The target is ubiquitin-like protein 3: MSSHVPADMINLRLILVSGKTKEFLFSPNDSASDIAKHVYDNWPMDWEEEQVSSPNILRLIYQGRFLHGNVTLGALKLPFGKTTVMHLVARETLPEPNSQGQRNREKTGESNCCVIL

The starting binder is an antibody Fv: VH: QVQLQQSGPRLVRPSQTLSLTCAISGDSISTSNVAWSWIRQSPSRGLEWLGRTQYDEEFYNDYAVSVKSRITVNPDTSRNQFTLQLNSVTPEDTALYYCARYGQDDDGDPISGFAYWGQGTLVTVSS VL: QSALTQPASVSGSPGQSITISCTGTSSDFGQYNNVNWYQQHPDKAPKVLLYEDSKRPSGVSSRFSGSKSGNTASLTISGLQAEDQADYHCSSLINPIIWVFGGGTKLTVL

Predicted structure:
């Protein structure tokens, strides 16, 4: 399989919990939060059923861990000109447990990113 | 530098709760882009990932399907440690339990692997 | 958990190259590109040898290499040495977060 990814760009193949995928091109200076915002603003039409209410709910998972919003693709030392797989998941950003951290596990099963307080 | 020190009882009776603690030195439980994990090992099942906690503005926990109904991983920022709590244990939960840090090597470089492990705690579940 | 299948044991002589296989399903390997390999000496915790199919952490010898084709990942140890006698475990993500391990392979150096 060949990749047509520009040599100075990073191609992310984003996978939803539903199994739907889409590829996006980013620079190494793009942070996880920049990526989430970009995808939110350019939401693919075939992802309509997975639409979220805010970009703040979206998180990237890379190889089994959530990426902090400030982390850049360059900081992960991802290869240029190649495709990297990440998951894009909806994460509930409810208030701290001291106010309401009890039973928000009722969010859909499309996310395996449950918060236990 | 980074060290994971485990503690907890080594004998637990069936139907009770297994509780282990992993104390972190040389790093913070709130370190970005790492996950704090529990993995166990037994002769019959080999290595088995149980679950993890990860800090990203708040703590997020994820668990293996096989134990999801019985497991809790609790981070404790004030003591810089995290615990494993496994309810309703049976003899099949007898194993060598490890805590581990996922996501960075000794130099702080990102890797997608478990580079740091605690010393291991052999827990026997029997009456 | 899905089973990652490894041979129970392999053996080789000093200087030989050996390969340890790790076979999963297409759902185990098709989306994630995340096979890891761990070396474990007796009474010690596992040590990560390879991650993301073939990447080596700093300090791991280039004698250890990895590849993946279809549903089979391979760890190759070239220039086999006595110290390589250990258990070897593969692992993979089965969804975005959850890791599974193979049953392990005991390598004997004869």
């Amino acid at each position: 399989m060949s990749s047509h990814v520009p040599a100075d760009m990073i191609n992310l193949r984003l996978i939803l919990v539903s199994g739907k995928t889409k590829e996006f091109l980013f620079s190494p200076n793009d942070s996880a939060s920049d990526i989430a915002k970009h995808v939110y603003d350019n939401w693919p039409m075939d992802w309509e059923e997975e639409q979220v209410s805010s970009p703040n709910i979206l998180r990237l998972i890379y190889q089994g861990r959530f990426l902090h919003g400030n982390v850049t693709l360059g900081a992960l030392k991802l290869p240029f000109g190649k495709t990297t797989v990440m998951h894009l998941v909806a994460r509930e950003t409810l208030p701290e447990p001291n106010s309401q951290g009890q039973r928000n596990r009722e969010k859909t099963g499309e996310s395996n990113c449950c918060v236990i307080l | 530098q980074v060290q994971l020190q485990q503690s907890g009882p080594r004998l637990v009776r069936p139907s009770q709760t297994l509780s282990l603690t992993c104390a972190i030195s040389g790093d913070s439980i709130s370190t970005s882009n790492v996950a704090w994990s529990w993995i166990r090992q037994s002769p019959s099942r080999g290595l088995e990932w149980l679950g993890r906690t990860q800090y990203d503005e708040e703590f997020y926990n994820d668990y293996a399907v096989s134990v999801k109904s019985r497991i809790t991983v609790n981070p404790d920022t004030s003591r810089n440690q995290f615990t494993l709590q496994l309810n309703s244990v049976t003899p099949e939960d007898t194993a060598l339990y490890y805590c581990a840090r996922y996501g960075q090597d000794d130099d702080g470089d990102p890797i997608s692997g478990f580079a740091y492990w605690g010393q291991g705690t052999l827990v026997t579940v029997s009456s | 958990q899905s089973a990652l299948t490894q041979p129970a044991s392999v053996s080789g002589s000093p200087g030989q190259s050996i390969t340890i296989s790790c076979t999963g399903t297409s759902s185990d390997f098709g989306q994630y590109n995340n096979v890891n390999w761990y070396q474990q000496h007796p009474d010690k915790a596992p040590k990560v040898l390879l991650y993301e199919d073939s990447k080596r952490p700093s300090g791991v010898s280039s004698r250890f290499s990895g590849s993946k084709s279809g549903n089979t990942a391979s760890l190759t140890i070239s220039g086999l040495q006595a110290e390589d006698q250990a258990d070897y475990h593969c692992s993979s993500l089965i969804n975005p977060i959850i890791w599974v391990f193979g049953g392990g392979t005991k390598l004997t150096v004869l």

The site centers on the target's stretch from I61 to H68, which mixes hydrophobic I61 and F66 with polar Q63 and positively charged R65. Target R59, K77 and R91 add more positive charge. Numbering is sequential along each chain, not by an antibody scheme. All structures and binding outcomes here are computed, not measured.

## Step 1: heavy-chain position 102

Heavy-chain Y102, in CDR-H3, rests against target Q63 and R65 and hydrogen-bonds to the Q63 backbone. Is the Y102->D variant predicted to bind worse?

No, about equally, so the starting design stays. The aspartate forms a salt bridge with target R65, which may offset the lost Q63 contacts as the pose shifts.

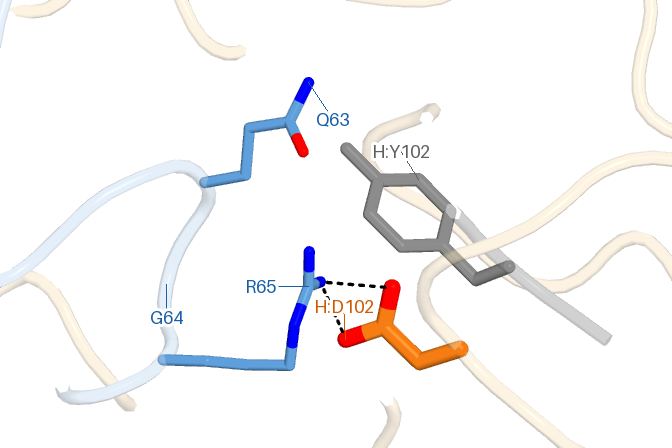
Heavy-chain Y102->D, old side chain gray and new orange, with target Q63, G64 and R65 in blue. Throughout, dashed lines are the polar contacts of just the one model drawn; the description keeps to bonds found in a majority of the models.

## Step 2: light-chain position 52

Light-chain E52, in CDR-L2, hydrogen-bonds to target Y62 and touches Q63. Is the E52->F variant a stronger or weaker binder than the best design so far?

A weaker one, by prediction, and it is dropped. Its contacts cannot be reliably placed, but phenylalanine cannot keep the hydrogen bond, which may explain the loss.

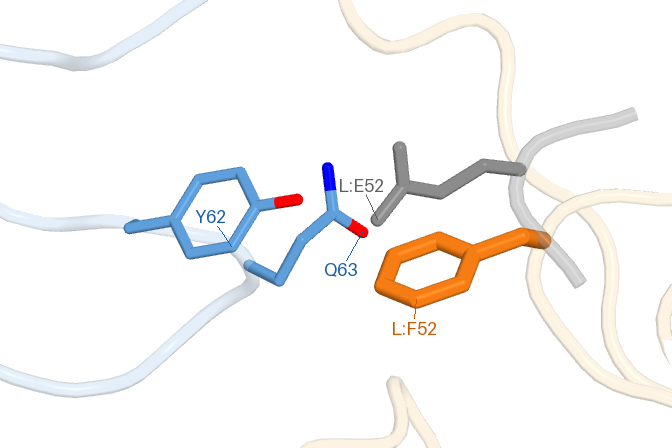
Light-chain E52->F beside target Y62 and Q63.

## Step 3: heavy-chain positions 109 and 112

In CDR-H3, heavy-chain D109 forms a salt bridge with target K77, and heavy-chain S112 touches target Q63. What would you anticipate from D109->Y/S112->K?

A large predicted decline, and the pair is discarded. No dependable pose emerges. Losing the salt bridge could hurt, as could placing lysine near target R65; neither substitution is tested alone.

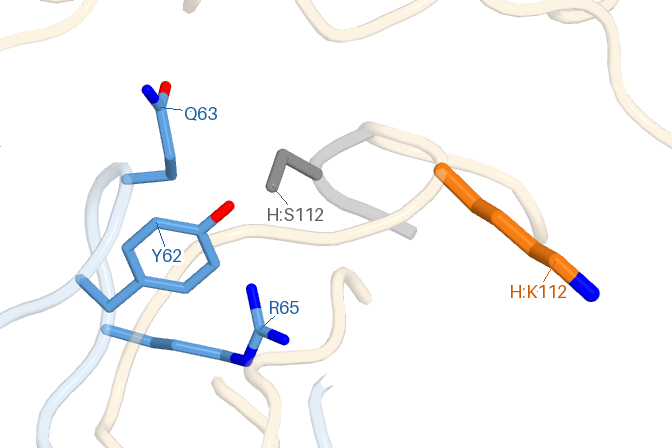
Heavy-chain S112->K, overlaid on the earlier pose, with target Y62, Q63 and R65.

## Step 4: heavy-chain positions 57 and 60

In CDR-H2, heavy-chain E57 grazes target R59, while heavy-chain Y60 lies against target R91 and hydrogen-bonds to it. In which direction does E57->D/Y60->L shift affinity?

Neither; predicted affinity is about unchanged, and the pair is not kept. The aspartate still grazes target R59, and the leucine meets target F66. That hydrophobic contact may compensate for those lost with R91.

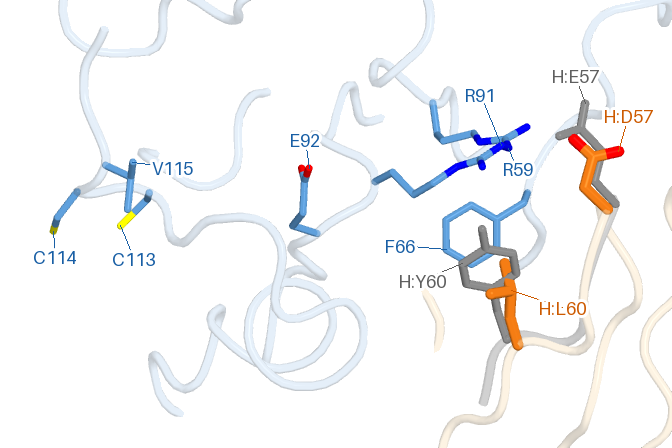
Heavy-chain E57->D/Y60->L with target residues including R59, F66 and R91.

## Step 5: heavy-chain positions 103 and 112

In CDR-H3, heavy-chain G103 only brushes target R65, and heavy-chain S112 sits against target Q63. Is G103->K/S112->K deleterious to binding?

Yes, severely so in the prediction, and it is dropped. The pose is uncertain, but added lysines near target R65 plausibly bring crowding and repulsion. Both variants containing S112->K fare badly, which casts suspicion on it without isolating it.

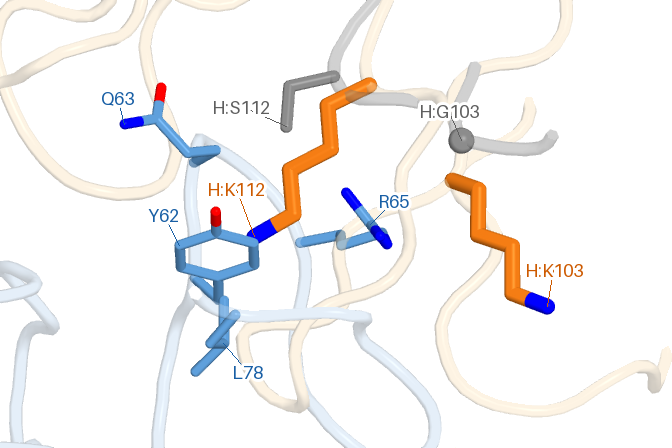
Heavy-chain G103->K/S112->K, overlaid on the earlier pose, with target Y62, Q63, R65 and L78.

## Step 6: heavy-chain position 61

Heavy-chain N61, in CDR-H2, has no consistent contact with the target. Does the N61->V variant lose affinity?

No, predicted affinity is preserved, though without a gain the substitution is not kept. The pose shifts, but valine finds no lasting partner either, probably explaining the tolerance.

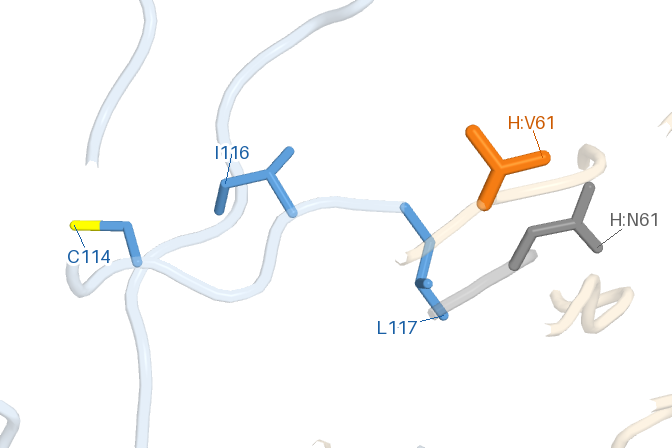
Heavy-chain N61->V with target C114, I116 and L117.

## Step 7: light-chain positions 93 and 95

In CDR-L3, light-chain L93 lies against target Q63 and G64, while light-chain N95 makes no lasting target contact. Is the L93->T/N95->A variant expected to bind worse?

Yes, far worse, and it is set aside. Its placement is unreliable. The shorter threonine may lose leucine's packing, or the asparagine may have supported the loop's shape.

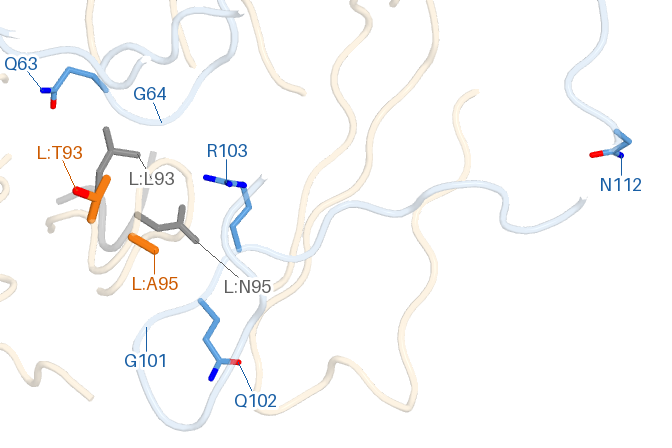
Light-chain L93->T/N95->A with target residues including Q63 and G64.

## Step 8: heavy-chain positions 32 and 102

Heavy-chain S32, in CDR-H1, touches target H68; heavy-chain Y102 contacts target Q63 and R65. Which better describes the S32->M/Y102->L variant: stronger than the best design so far, or weaker?

Stronger, as modelled, and both substitutions are carried forward. Methionine keeps the contact with target H68, and leucine settles against target G64. As the pose shifts, light-chain N34 meets target Q63, while light-chain N33 loses its backbone hydrogen bond there. Leucine may fit the glycine's exposed backbone better than tyrosine does, but either substitution could supply the gain.

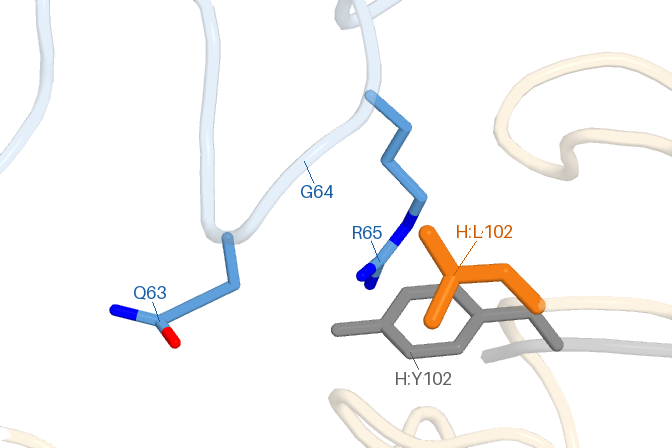
Heavy-chain Y102->L beside target Q63, G64 and R65.

## Step 9: heavy-chain positions 32 and 54

Heavy-chain M32 touches target H68. Heavy-chain Q54, in CDR-H2, lies along target R65 and F66 and hydrogen-bonds to the F66 backbone. If you tried M32->S/Q54->E, what would you anticipate?

A decline in predicted binding, so the pair is rejected. Both positions keep their partners, although the pose shifts and heavy-chain P110 loses touch with target K77. These contacts do not reveal which substitution is responsible.

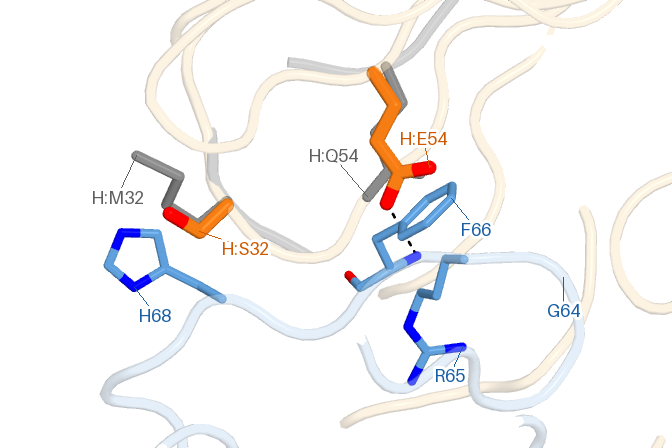
Heavy-chain M32->S/Q54->E with target G64, R65, F66 and H68.

## Step 10: heavy-chain position 54

Heavy-chain Q54, against target R65 and F66, now changes alone. Which way does Q54->E move affinity?

Downward, by prediction, so glutamine stays. This substitution could account for the previous decline by itself. Its contacts are unchanged and do not explain the loss; perhaps burying a charge costs more than the nearby target R65 repays.

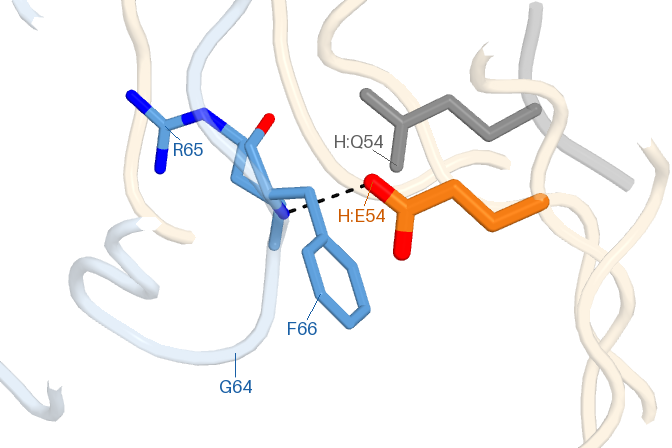
Heavy-chain Q54->E beside target G64, R65 and F66.

## Step 11: heavy-chain positions 60 and 103

Heavy-chain Y60 now rests on target F66 and R91, and heavy-chain G103 skims target R65. Is Y60->W/G103->D deleterious?

Yes, the predicted loss is large, and neither is kept. No trustworthy pose is available. Tryptophan may be too bulky, or CDR-H3 may need glycine's small size and flexibility, which would also fit step 5.

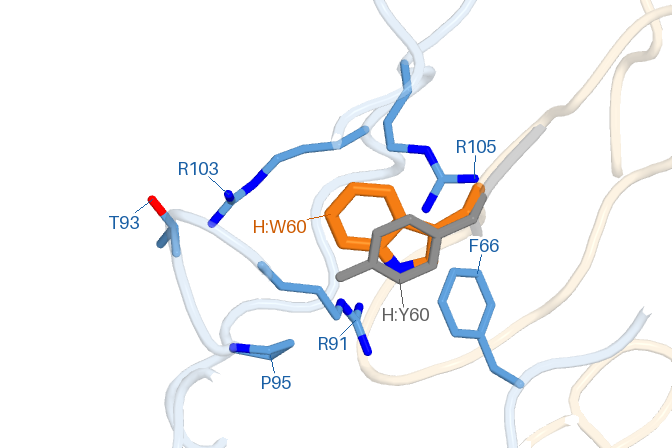
Heavy-chain Y60->W, overlaid on the earlier pose, with target residues including F66 and R91.

## Step 12: heavy-chain position 55

Heavy-chain Y55, in CDR-H2, has no regular partner on the target. Does the Y55->F variant lose affinity?

No, it gains predicted affinity and becomes the best design so far. Phenylalanine has no regular partner either, but in the shifted pose target R65 gains packing from heavy-chain L102 and a hydrogen bond from heavy-chain S112. Removing the hydroxyl seems to act indirectly, perhaps by reseating the loops.

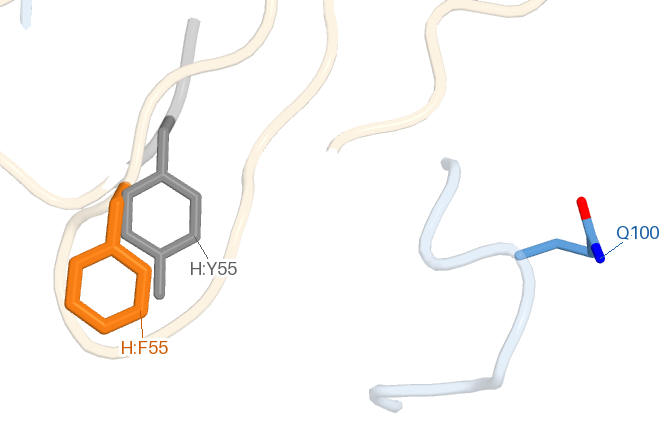
Heavy-chain Y55->F with target Q100.

## Step 13: light-chain position 97

Light-chain I97, in CDR-L3, sits against target I61. Is the I97->F variant going to bind worse?

No, it is predicted to bind better, and is carried forward. The ring reaches both I61 and F66 of the target, probably covering this hydrophobic patch more fully. Among other shifts, light-chain K55 gains a hydrogen bond to the target K77 backbone, while light-chain Y32 leaves target I15.

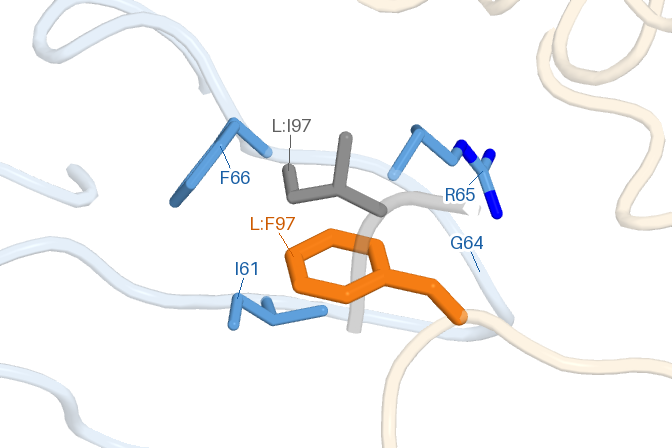
Light-chain I97->F with target I61, G64, R65 and F66.

## Step 14: heavy-chain position 102

Heavy-chain L102 nestles against target G64 and R65. Is the L102->I variant a stronger or weaker binder than the best design so far?

A much weaker one, as computed, so leucine stays. Isoleucine only grazes target Q63 and R65. The shifted pose also loses bonds from heavy-chain E57 to target R59, heavy-chain S112 to target R65, and light-chain K55 to target K77. Branching closer to the backbone probably spoils the fit.

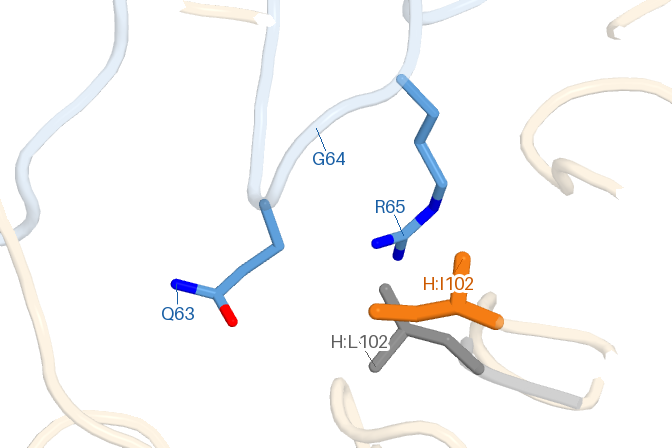
Heavy-chain L102->I beside target Q63, G64 and R65.

## What this target wants

The best design overall carries heavy-chain S32->M/Y55->F/Y102->L and light-chain I97->F, and is predicted to bind far better than the start: VH: QVQLQQSGPRLVRPSQTLSLTCAISGDSISTMNVAWSWIRQSPSRGLEWLGRTQFDEEFYNDYAVSVKSRITVNPDTSRNQFTLQLNSVTPEDTALYYCARLGQDDDGDPISGFAYWGQGTLVTVSS VL: QSALTQPASVSGSPGQSITISCTGTSSDFGQYNNVNWYQQHPDKAPKVLLYEDSKRPSGVSSRFSGSKSGNTASLTISGLQAEDQADYHCSSLINPFIWVFGGGTKLTVL

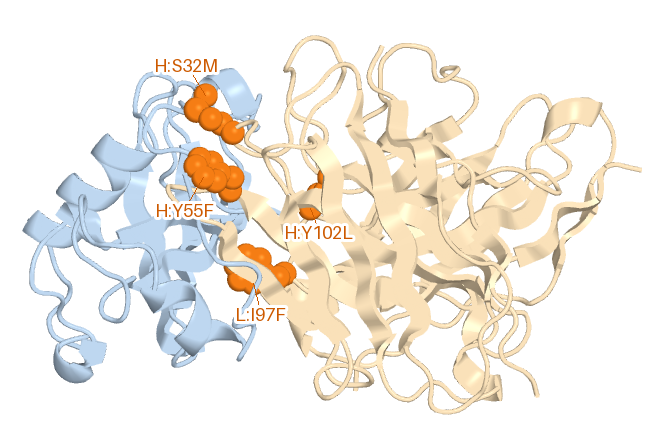
The whole final complex, target pale blue and binder pale orange, with substituted side chains as orange spheres.

The predictions favor close packing around target I61 to H68: an aromatic ring at light-chain 97, and leucine at light-chain 93 and heavy-chain 102. They prefer neutral glutamine at heavy-chain 54 and, indirectly, phenylalanine at heavy-chain 55. Heavy-chain M32 covers target H68, though its own contribution is unresolved.

Around this center, the favored design keeps acidic partners: heavy-chain D56 and E57 for target R59 and R91, heavy-chain D109 for target K77, and light-chain E52 for target Y62.

The predictions disfavor isoleucine at heavy-chain 102, glutamate at heavy-chain 54 and phenylalanine at light-chain 52. They also suggest keeping heavy-chain G103 and S112 small and uncharged beside target R65, although that evidence, like that for heavy-chain D109 and light-chain L93, comes only from paired substitutions.